# Nanobody mutations against an EthD domain-containing protein

The target was an EthD domain-containing protein from Verrucomicrobiota.

Target sequence: MIKLVYCVHRKRGMSSDEFSTYWKEKHGPLVETCATALKAQRYVQSHLLESPLNEVARGGRGAAGAFDGITEIWWNSHEELVAAMQTPEGVSAHEKLIEDEARFCDLSRSSIFLTQEHTIFDCEEA

Starting nanobody, numbered sequentially along the chain: DVQLVESGGGLVQPGGSLRLSCAASESISGIIALAWYRQGPGEQRELVAVISDDGTPRYADSVKGRFTISRDNAKNMVYLLMSNLRPEDTAVYYCNRPFWRPWGQGTQVTVSS

Backbone model:
């Protein structure tokens, strides 16, 4: 399987509560309606957790600030992802999602890229 | 950047045929998908046909059996052959790569009796 990772910053002028609500309650259901056309197998939103531990994790390392959230979407293969981009319904689904993202995401500060997972351990199944 | 310029639109009677052309400024042979879209009066832009890098065409249900998309990689051209045209096919037609910006000016197709 392959996974698209979208590290997102919220649109300027939008509060974190407004961003999280729109993303979960408007954008999320839109992605779900598109899942078949996208050939997507799994979709997960990770919303920034308000915690002093964020600064603990970042500060000692000198790391950049957190994103407002992370989207992860899985496909069975790279070929399945490409195939979805070569059908009218798949292209239309992607375009609807891109248009909706512009309503709550700051694309110039966001990063989008493909990854391949390598599981190093799973505590519960070990 | 690949620029795509549409042409070949015009006024046609119902049942008529028209061929749209899309000229690319650079090679299209490596582009995984090229598409035709249309936007009717007061409507949102909709995809009508897609052609993959291997030449496999796909169509929206509204145009299946009436429209034919093709690509000529040697000439850097994409075509849309429209047959049995109907008044509801009246729109500005655009050629683009999926998700790509900006849009061209498009080419107007008007189907009227």
């Amino acid at each position: 399987m392959i996974k698209l990772v979208y590290c997102v910053h919220r649109k300027r002028g939008m509060s974190s509560d407004e961003f999280s609500t729109y993303w979960k309650e408007k954008h999320g259901p839109l992605v779900e309606t598109c899942a078949t056309a996208l050939k997507a197998q799994r979709y997960v939103q990770s919303h920034l957790l308000e915690s002093p531990l964020n600064e603990v994790a970042r500060g000692g390392r000198g790391a950049a600030g957190a994103f407002d959230g992370i989207t992860e979407i899985w496909w069975n293969s790279h070929e399945e992802l490409v195939a979805a981009m070569q059908t009218p319904e798949g292209v239309s689904a992607h375009e609807k999602l891109i248009e909706d993202e512009a309503r709550f995401c700051d694309l110039s500060r966001s990063s989008i890229f493909l990854t391949q997972e390598h599981t190093i351990f799973d505590c519960e199944e070990a | 950047d690949v620029q795509l310029v549409e042409s070949g639109g015009g006024l046609v009677q119902p049942g008529g045929s028209l061929r749209l052309s899309c000229a690319a400024s650079e090679s299209i042979s490596g582009i995984i998908a090229l598409a035709w879209y249309r936007q009717g009066p007061g409507e949102q832009r909709e995809l009508v046909a897609v052609i993959s890098d291997d030449g496999t065409p796909r169509y929206a249900d509204s145009v299946k059996g009436r429209f034919t998309i093709s690509r000529d990689n040697a000439k850097n051209m994409v075509y849309l052959l429209m047959s049995n045209l109907r008044p509801e096919d009246t729109a500005v037609y655009y050629c683009n790569r999926p998700f790509w910006r900006p849009w061209g000016q498009g080419t107007q197709v008007t189907v009227s009796s």

All structures and effects on binding described here came from computational prediction, not from laboratory measurement.

## Candidate 1: Lys58 and Met59

Lysine in place of Arg58 and methionine in place of Tyr59, both in the binder's CDR2, were expected to raise affinity for the target. The starting design had no reliable docked position, whereas this candidate settled against the target. Lys58 packed on the target's Thr87 and Pro88, probably through the hydrocarbon part of its side chain, and Met59 grazed Pro88. Both mutations were carried into the running best.

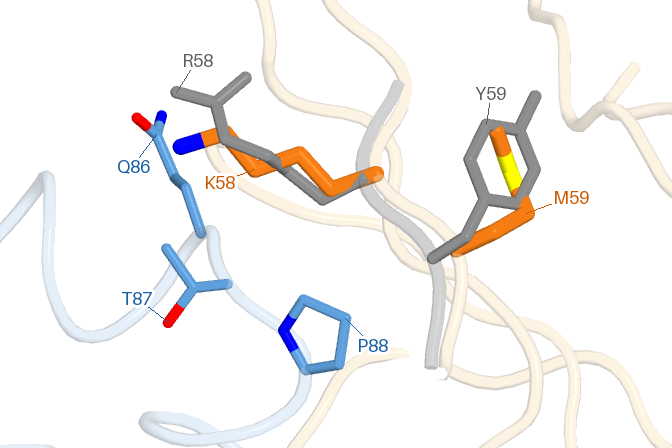
Lysine in place of Arg58 and methionine in place of Tyr59 near the target's Gln86, Thr87 and Pro88, with old side chains gray, new ones orange and target residues blue. The close-ups each come from a single predicted structure, whose polar contacts are dashed; the text goes by what most predictions agree on, which may be fewer bonds.

## Candidate 2: Trp50 and Ala52

With tryptophan in place of Val50 and alanine in place of Ser52, predicted binding showed a large loss relative to the running best. Both CDR2 residues had rested on the target's Gln86, and Val50 also on Pro88. The candidate could not be docked with confidence. Tryptophan may have been too bulky for the space valine filled, though alanine's effect was not separated from it.

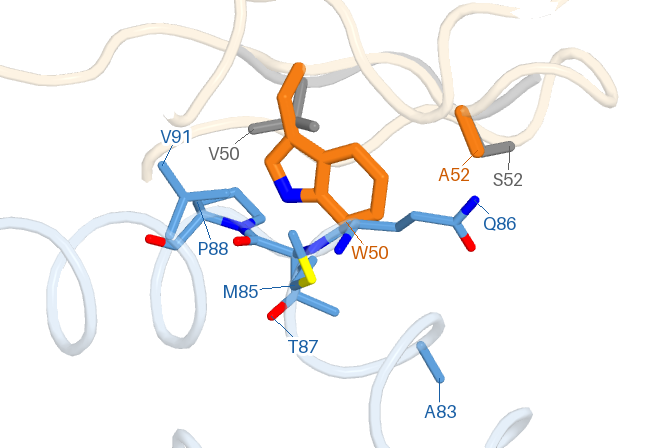
Tryptophan in place of Val50 and alanine in place of Ser52, overlaid on the earlier pose near the target's Gln86 and Pro88.

## Candidate 3: Asn50, Tyr58, Ile59 and Tyr99

Following the introduction of asparagine in place of Val50, tyrosine in place of Lys58, isoleucine in place of Met59 and tyrosine in place of Phe99, predicted binding was sharply reduced. No dependable pose remained. The three CDR2 residues had all met the target's Pro88, while Phe99 in CDR3 had covered the target's Met85, Val91, His94, Glu95 and Ile98. Polar asparagine may have suited the proline ring poorly, but any of the four could have contributed.

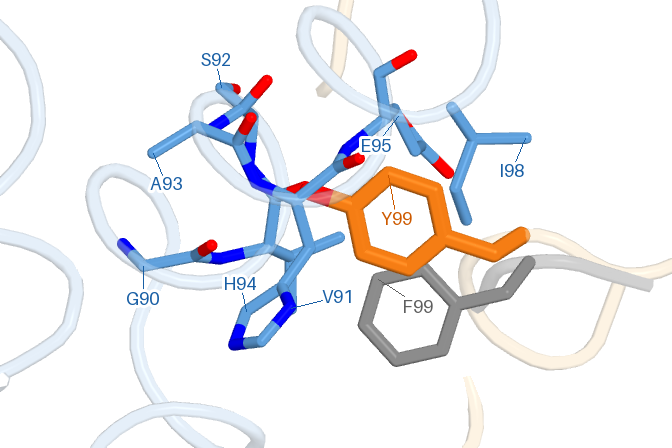
Tyrosine in place of Phe99, overlaid on the earlier pose near the target's Val91, His94, Glu95 and Ile98.

## Candidate 4: Tyr52, Phe58, Leu99 and Arg100

Tyrosine in place of Ser52, phenylalanine in place of Lys58, leucine in place of Phe99 and arginine in place of Trp100 drew a computed verdict of heavy loss. The binder's placement became uncertain. Trp100 had made no steady contact, but the other three had all packed on the target. Rigid rings may have crowded CDR2 against the target's Gln86 to Pro88, and leucine offered less surface than phenylalanine.

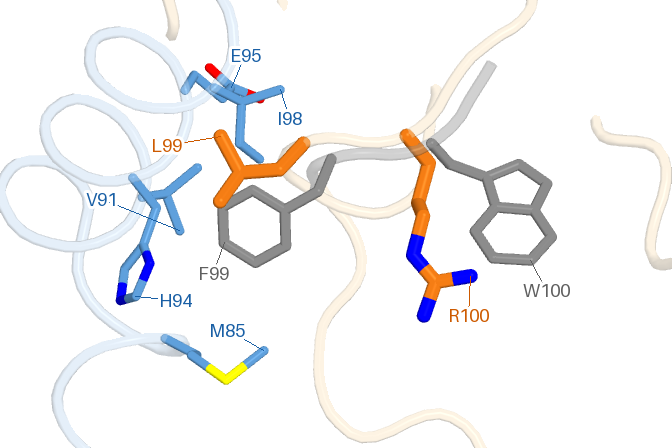
Leucine in place of Phe99 and arginine in place of Trp100, overlaid on the earlier pose near the target's Met85, Val91 and Glu95.

## Candidate 5: Trp32 and Leu33

Tryptophan in place of Ile32 and leucine in place of Ala33, both in CDR1, were expected to increase affinity. Ile32 had packed on the target's Met85 and made a backbone hydrogen bond to Gln86; Trp32 packed on both, without that bond. Leu33 rested on Gln86, which alanine had only brushed.

Elsewhere in the binder, Val50 moved from the target's Gln86 to Thr87, Asp53 lost a hydrogen bond to Gln86, and Phe99 gained a backbone hydrogen bond to Glu95. Broader nonpolar coverage of the target helix plausibly outweighed the lost bonds. Both mutations joined the running best.

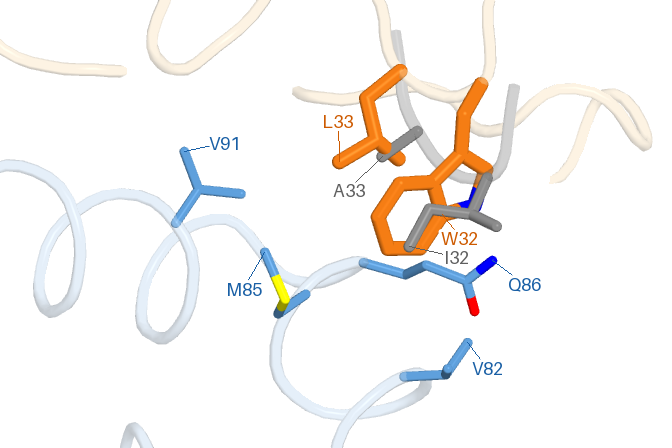
Tryptophan in place of Ile32 and leucine in place of Ala33 beside the target's Val82, Met85 and Gln86.

## Candidate 6: Ala29 and Gly99

For alanine in place of Ser29 and glycine in place of Phe99, the predicted result was a loss relative to the running best. CDR1 position 29 had no steady contact in either form. Gly99 kept the backbone hydrogen bond to the target's Glu95 but gave up all the ring's packing. The binder's Leu33 picked up the target's Met85, which apparently was not enough compensation in this candidate.

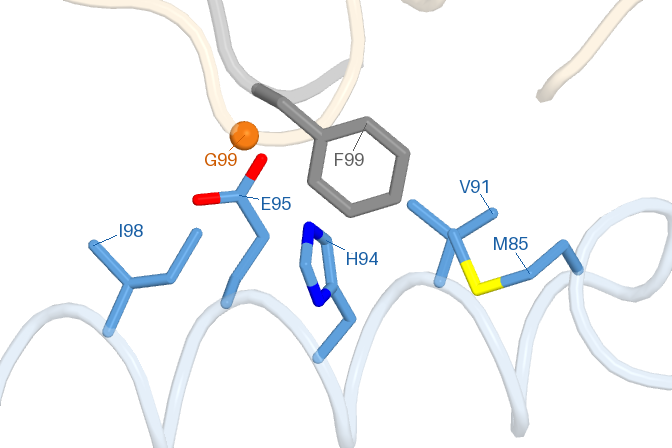
Glycine in place of Phe99 beside the target's Met85, Val91, His94, Glu95 and Ile98.

## Candidate 7: Gly52 and Val98

With glycine in place of Ser52 and valine in place of Pro98, modelled binding was reduced. Gly52 only skimmed the target's Gln86, where serine had packed. In CDR3, Val98 sat on the target's Val91 as proline had. The binder's Leu33 gained Met85, but its Phe99 lost both the Val91 contact and the backbone bond to Glu95. Those losses may explain the decline, though neither mutation was isolated as their cause.

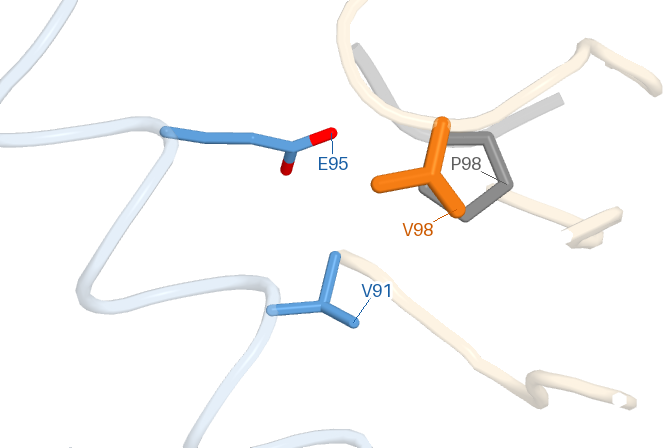
Valine in place of Pro98 beside the target's Val91 and Glu95.

## Candidate 8: Ile33, Asp52, Tyr58 and Arg99

The computed verdict on isoleucine in place of Leu33, aspartate in place of Ser52, tyrosine in place of Lys58 and arginine in place of Phe99 was a steep loss. No convincing complex emerged. Leu33 and Ser52 had packed on the target's Gln86, Lys58 on Pro88, and Phe99 on the partly hydrophobic patch around Val91. Burying two new charges could have been costly, although the changes of shape at 33 and 58 may also have mattered.

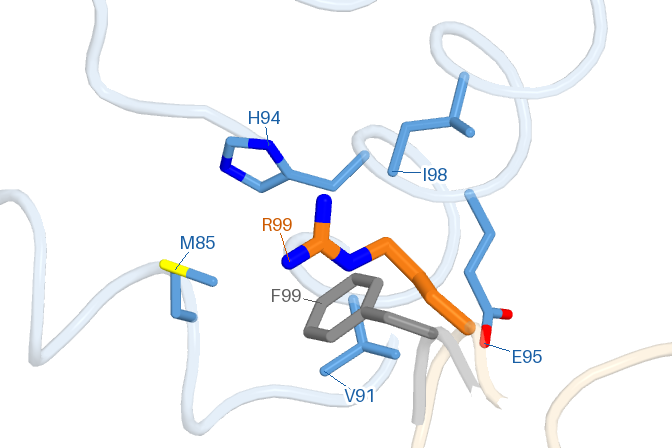
Arginine in place of Phe99, overlaid on the earlier pose near the target's Met85, Val91 and Glu95.

## Candidate 9: Ala33 and Gly98

Alanine in place of Leu33 and glycine in place of Pro98 were expected to lower affinity greatly. The old side chains had packed on the target's Gln86 and Val91, respectively, and without them the pose was unreliable. Alanine at 33 had allowed docking in candidate 1, which suggests a role for glycine's missing side chain and added flexibility, or for the combination.

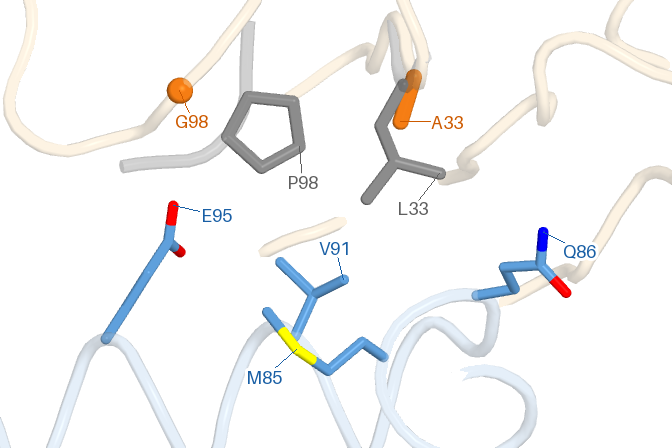
Alanine in place of Leu33 and glycine in place of Pro98, overlaid on the earlier pose near the target's Gln86 and Val91.

## Candidate 10: Gly33 and Ile59

Predicted binding for glycine in place of Leu33 and isoleucine in place of Met59 fell far short of the running best. The binder found no well-defined position. Met59 had made only a glancing contact with the target's Pro88, so removing leucine's packing on Gln86, and perhaps loosening CDR1, seemed the likelier cause.

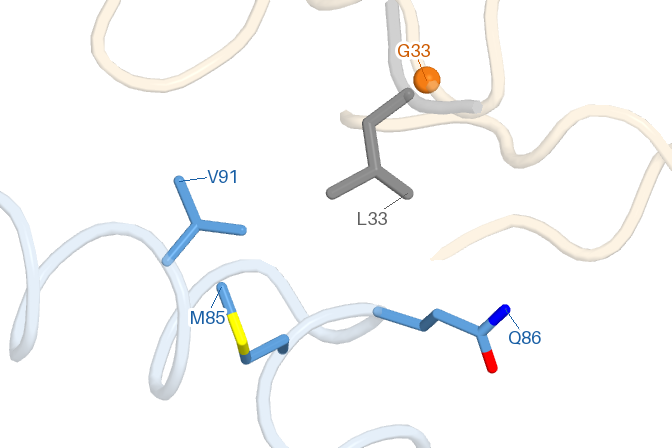
Glycine in place of Leu33, overlaid on the earlier pose near the target's Met85, Gln86 and Val91.

## Candidate 11: Ile50, Val98, Gly99 and Tyr100

Following the introduction of isoleucine in place of Val50, valine in place of Pro98, glycine in place of Phe99 and tyrosine in place of Trp100, predicted binding was enhanced. Val50 had packed on the target's Thr87 and Pro88, whereas Ile50 spanned Gln86, Thr87 and Val91. Val98 held the Val91 contact, Gly99 kept only the backbone bond to Glu95, and position 100 still had no steady partner.

The binder's unchanged Arg101 now formed salt bridges with the target's Glu95 and Glu99. Its Leu33 moved from Gln86 to Met85, and Ser52 eased away from Gln86. Val98 and Gly99 had each appeared in a losing candidate, so their value seemed to depend on context, perhaps on a reshaped CDR3 bringing arginine to the glutamates. All four mutations entered the running best.

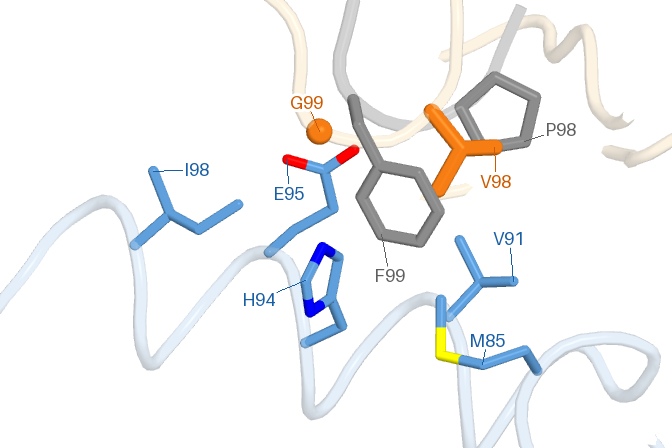
Glycine in place of Phe99 and valine in place of Pro98 beside the target's Met85, Val91 and Glu95.

## Candidate 12: Thr98 and Phe101

Threonine in place of Val98 and phenylalanine in place of Arg101 received a computed verdict of major loss. Thr98 still packed on the target's Val91. Phe101 lay against the target's Ile98 and Glu99, but an uncharged ring could not replace the salt bridges, whose loss probably weighed most. The binder's Leu33 also left the target's Met85, and Ile50 traded Gln86 for Pro88.

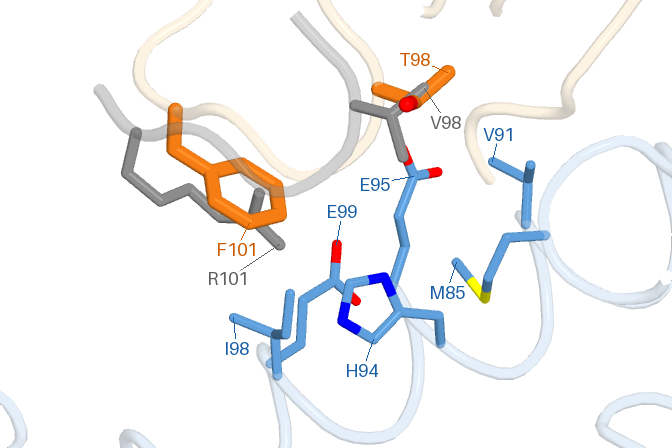
Phenylalanine in place of Arg101 and threonine in place of Val98 beside the target's Val91, Glu95, Ile98 and Glu99.

## Candidate 13: Asn32 and Phe50

Asparagine in place of Trp32 and phenylalanine in place of Ile50 were expected to lower affinity. Trp32 had covered the target's Val82, Met85 and Gln86, while the small, polar Asn32 made no lasting contact. Phe50 retained isoleucine's partners and added the target's Pro88. The uncovered patch under CDR1 was therefore the more plausible source of the loss.

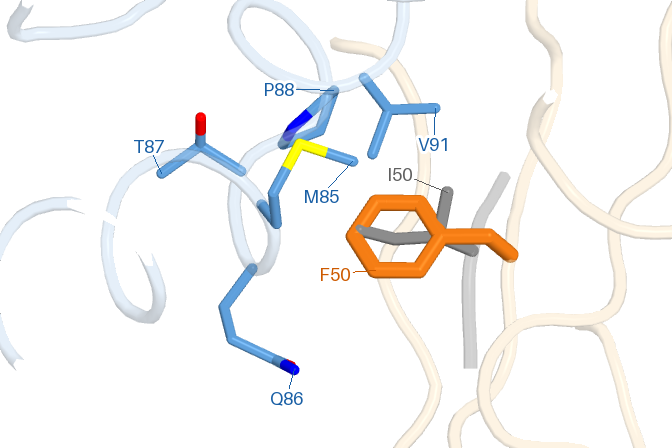
Phenylalanine in place of Ile50 beside the target's Gln86, Thr87, Pro88 and Val91.

## Candidate 14: Tyr99 and Lys101

With tyrosine in place of Gly99 and lysine in place of Arg101, predicted binding was weaker than that of the running best. Tyr99 kept the backbone bond to the target's Glu95, hydrogen-bonded to the Met85 backbone and packed on Met85, Val91, His94 and Glu95. The binder's Leu33 shifted from Met85 to Gln86, and Ile50 from Gln86 to Pro88.

Lys101, despite its positive charge, held neither glutamate. Arginine's longer reach and broad guanidinium group may have been needed, or the tyrosine may have displaced the loop. Either way, the added packing did not appear to repay the lost salt bridges.

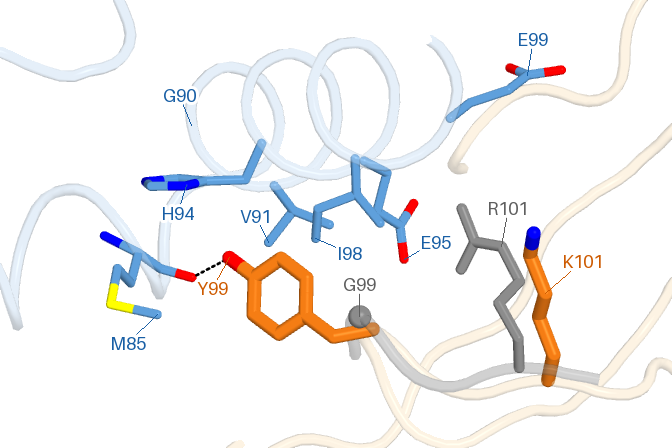
Tyrosine in place of Gly99 and lysine in place of Arg101 beside the target's Met85, Val91, Glu95 and Glu99.

## Candidate 15: Tyr33 and His52

With tyrosine in place of Leu33 and histidine in place of Ser52, modelled binding was greatly reduced. Leu33 had packed on the target's Met85, and Ser52 had lightly touched Gln86. The candidate could not be placed reliably, possibly because two larger rings crowded this turn of the target helix.

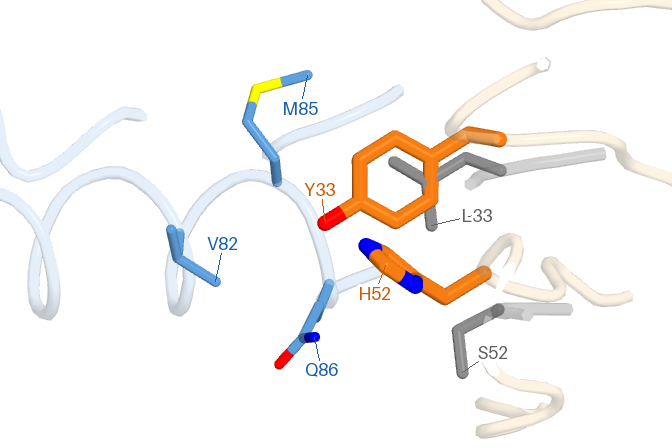
Tyrosine in place of Leu33 and histidine in place of Ser52 near the target's Val82, Met85 and Gln86.

## Candidate 16: Tyr32, Thr50, Leu98 and Val99

For tyrosine in place of Trp32, threonine in place of Ile50, leucine in place of Val98 and valine in place of Gly99, the computed verdict was a large loss. No trustworthy pose was found. The first two mutations shrank side chains that had packed on the target's Gln86 and its neighbors, and the others added bulk near Val91 and Glu95. Their separate effects could not be distinguished.

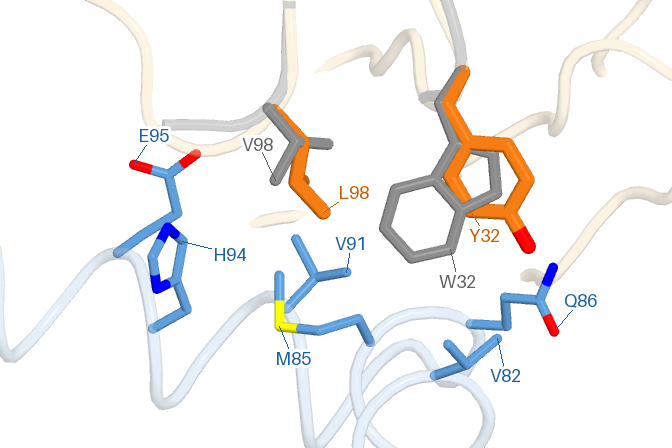
Tyrosine in place of Trp32 and leucine in place of Val98, overlaid on the earlier pose near the target's Val82, Met85 and Val91.

## The resulting design and the target's preferences

Candidate 11 was the overall best, with a confidently modelled interface and far better predicted binding than the start. It carried the mutations from candidates 1 and 5 along with its own.

Final sequence: DVQLVESGGGLVQPGGSLRLSCAASESISGIWLLAWYRQGPGEQRELVAIISDDGTPKMADSVKGRFTISRDNAKNMVYLLMSNLRPEDTAVYYCNRVGYRPWGQGTQVTVSS

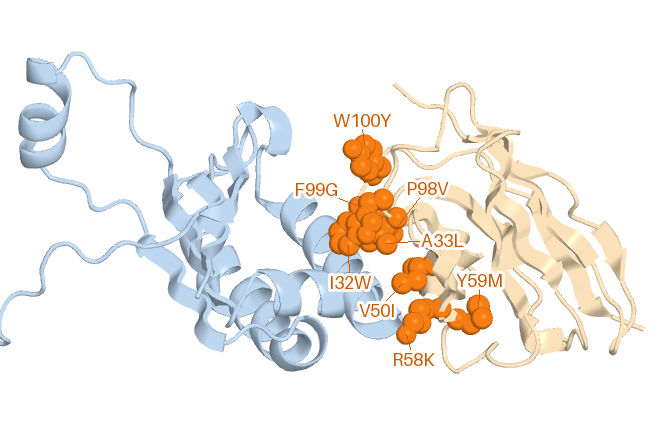
The whole final complex, with the target pale blue, the binder pale orange and side chains that differ from the start shown as orange spheres.

The predictions favored nonpolar coverage of the target's helical surface from Val82 to Val91. In CDR1, that meant a large aromatic, Trp32, over the target's Val82, Met85 and Gln86, with the medium-sized Leu33 on Met85. In CDR2, aliphatic Ile50 spanned the target's Gln86, loop residue Thr87 and Val91, while Lys58 rested on Pro88. The binder's Val98 packed on Val91, and its unmutated framework Leu47 on Pro88 and Val91.

At the acidic end of the site, the predictions favored polar partners. The target's Glu95 took hydrogen bonds from the binder's framework Tyr37 and the Gly99 backbone, and the binder's Arg101 bridged it and the target's Glu99. Glycine at binder position 99 was part of a predicted gain only when those salt bridges formed.

Because mutations always came in groups, the cautions are tentative. The predictions disfavored candidates that replaced the binder's Arg101, Trp32, Leu33, Lys58 or Ser52, put a polar or aromatic residue at 50, or put glycine at 98. Extra packing did not rescue any candidate that gave up the arginine's salt bridges.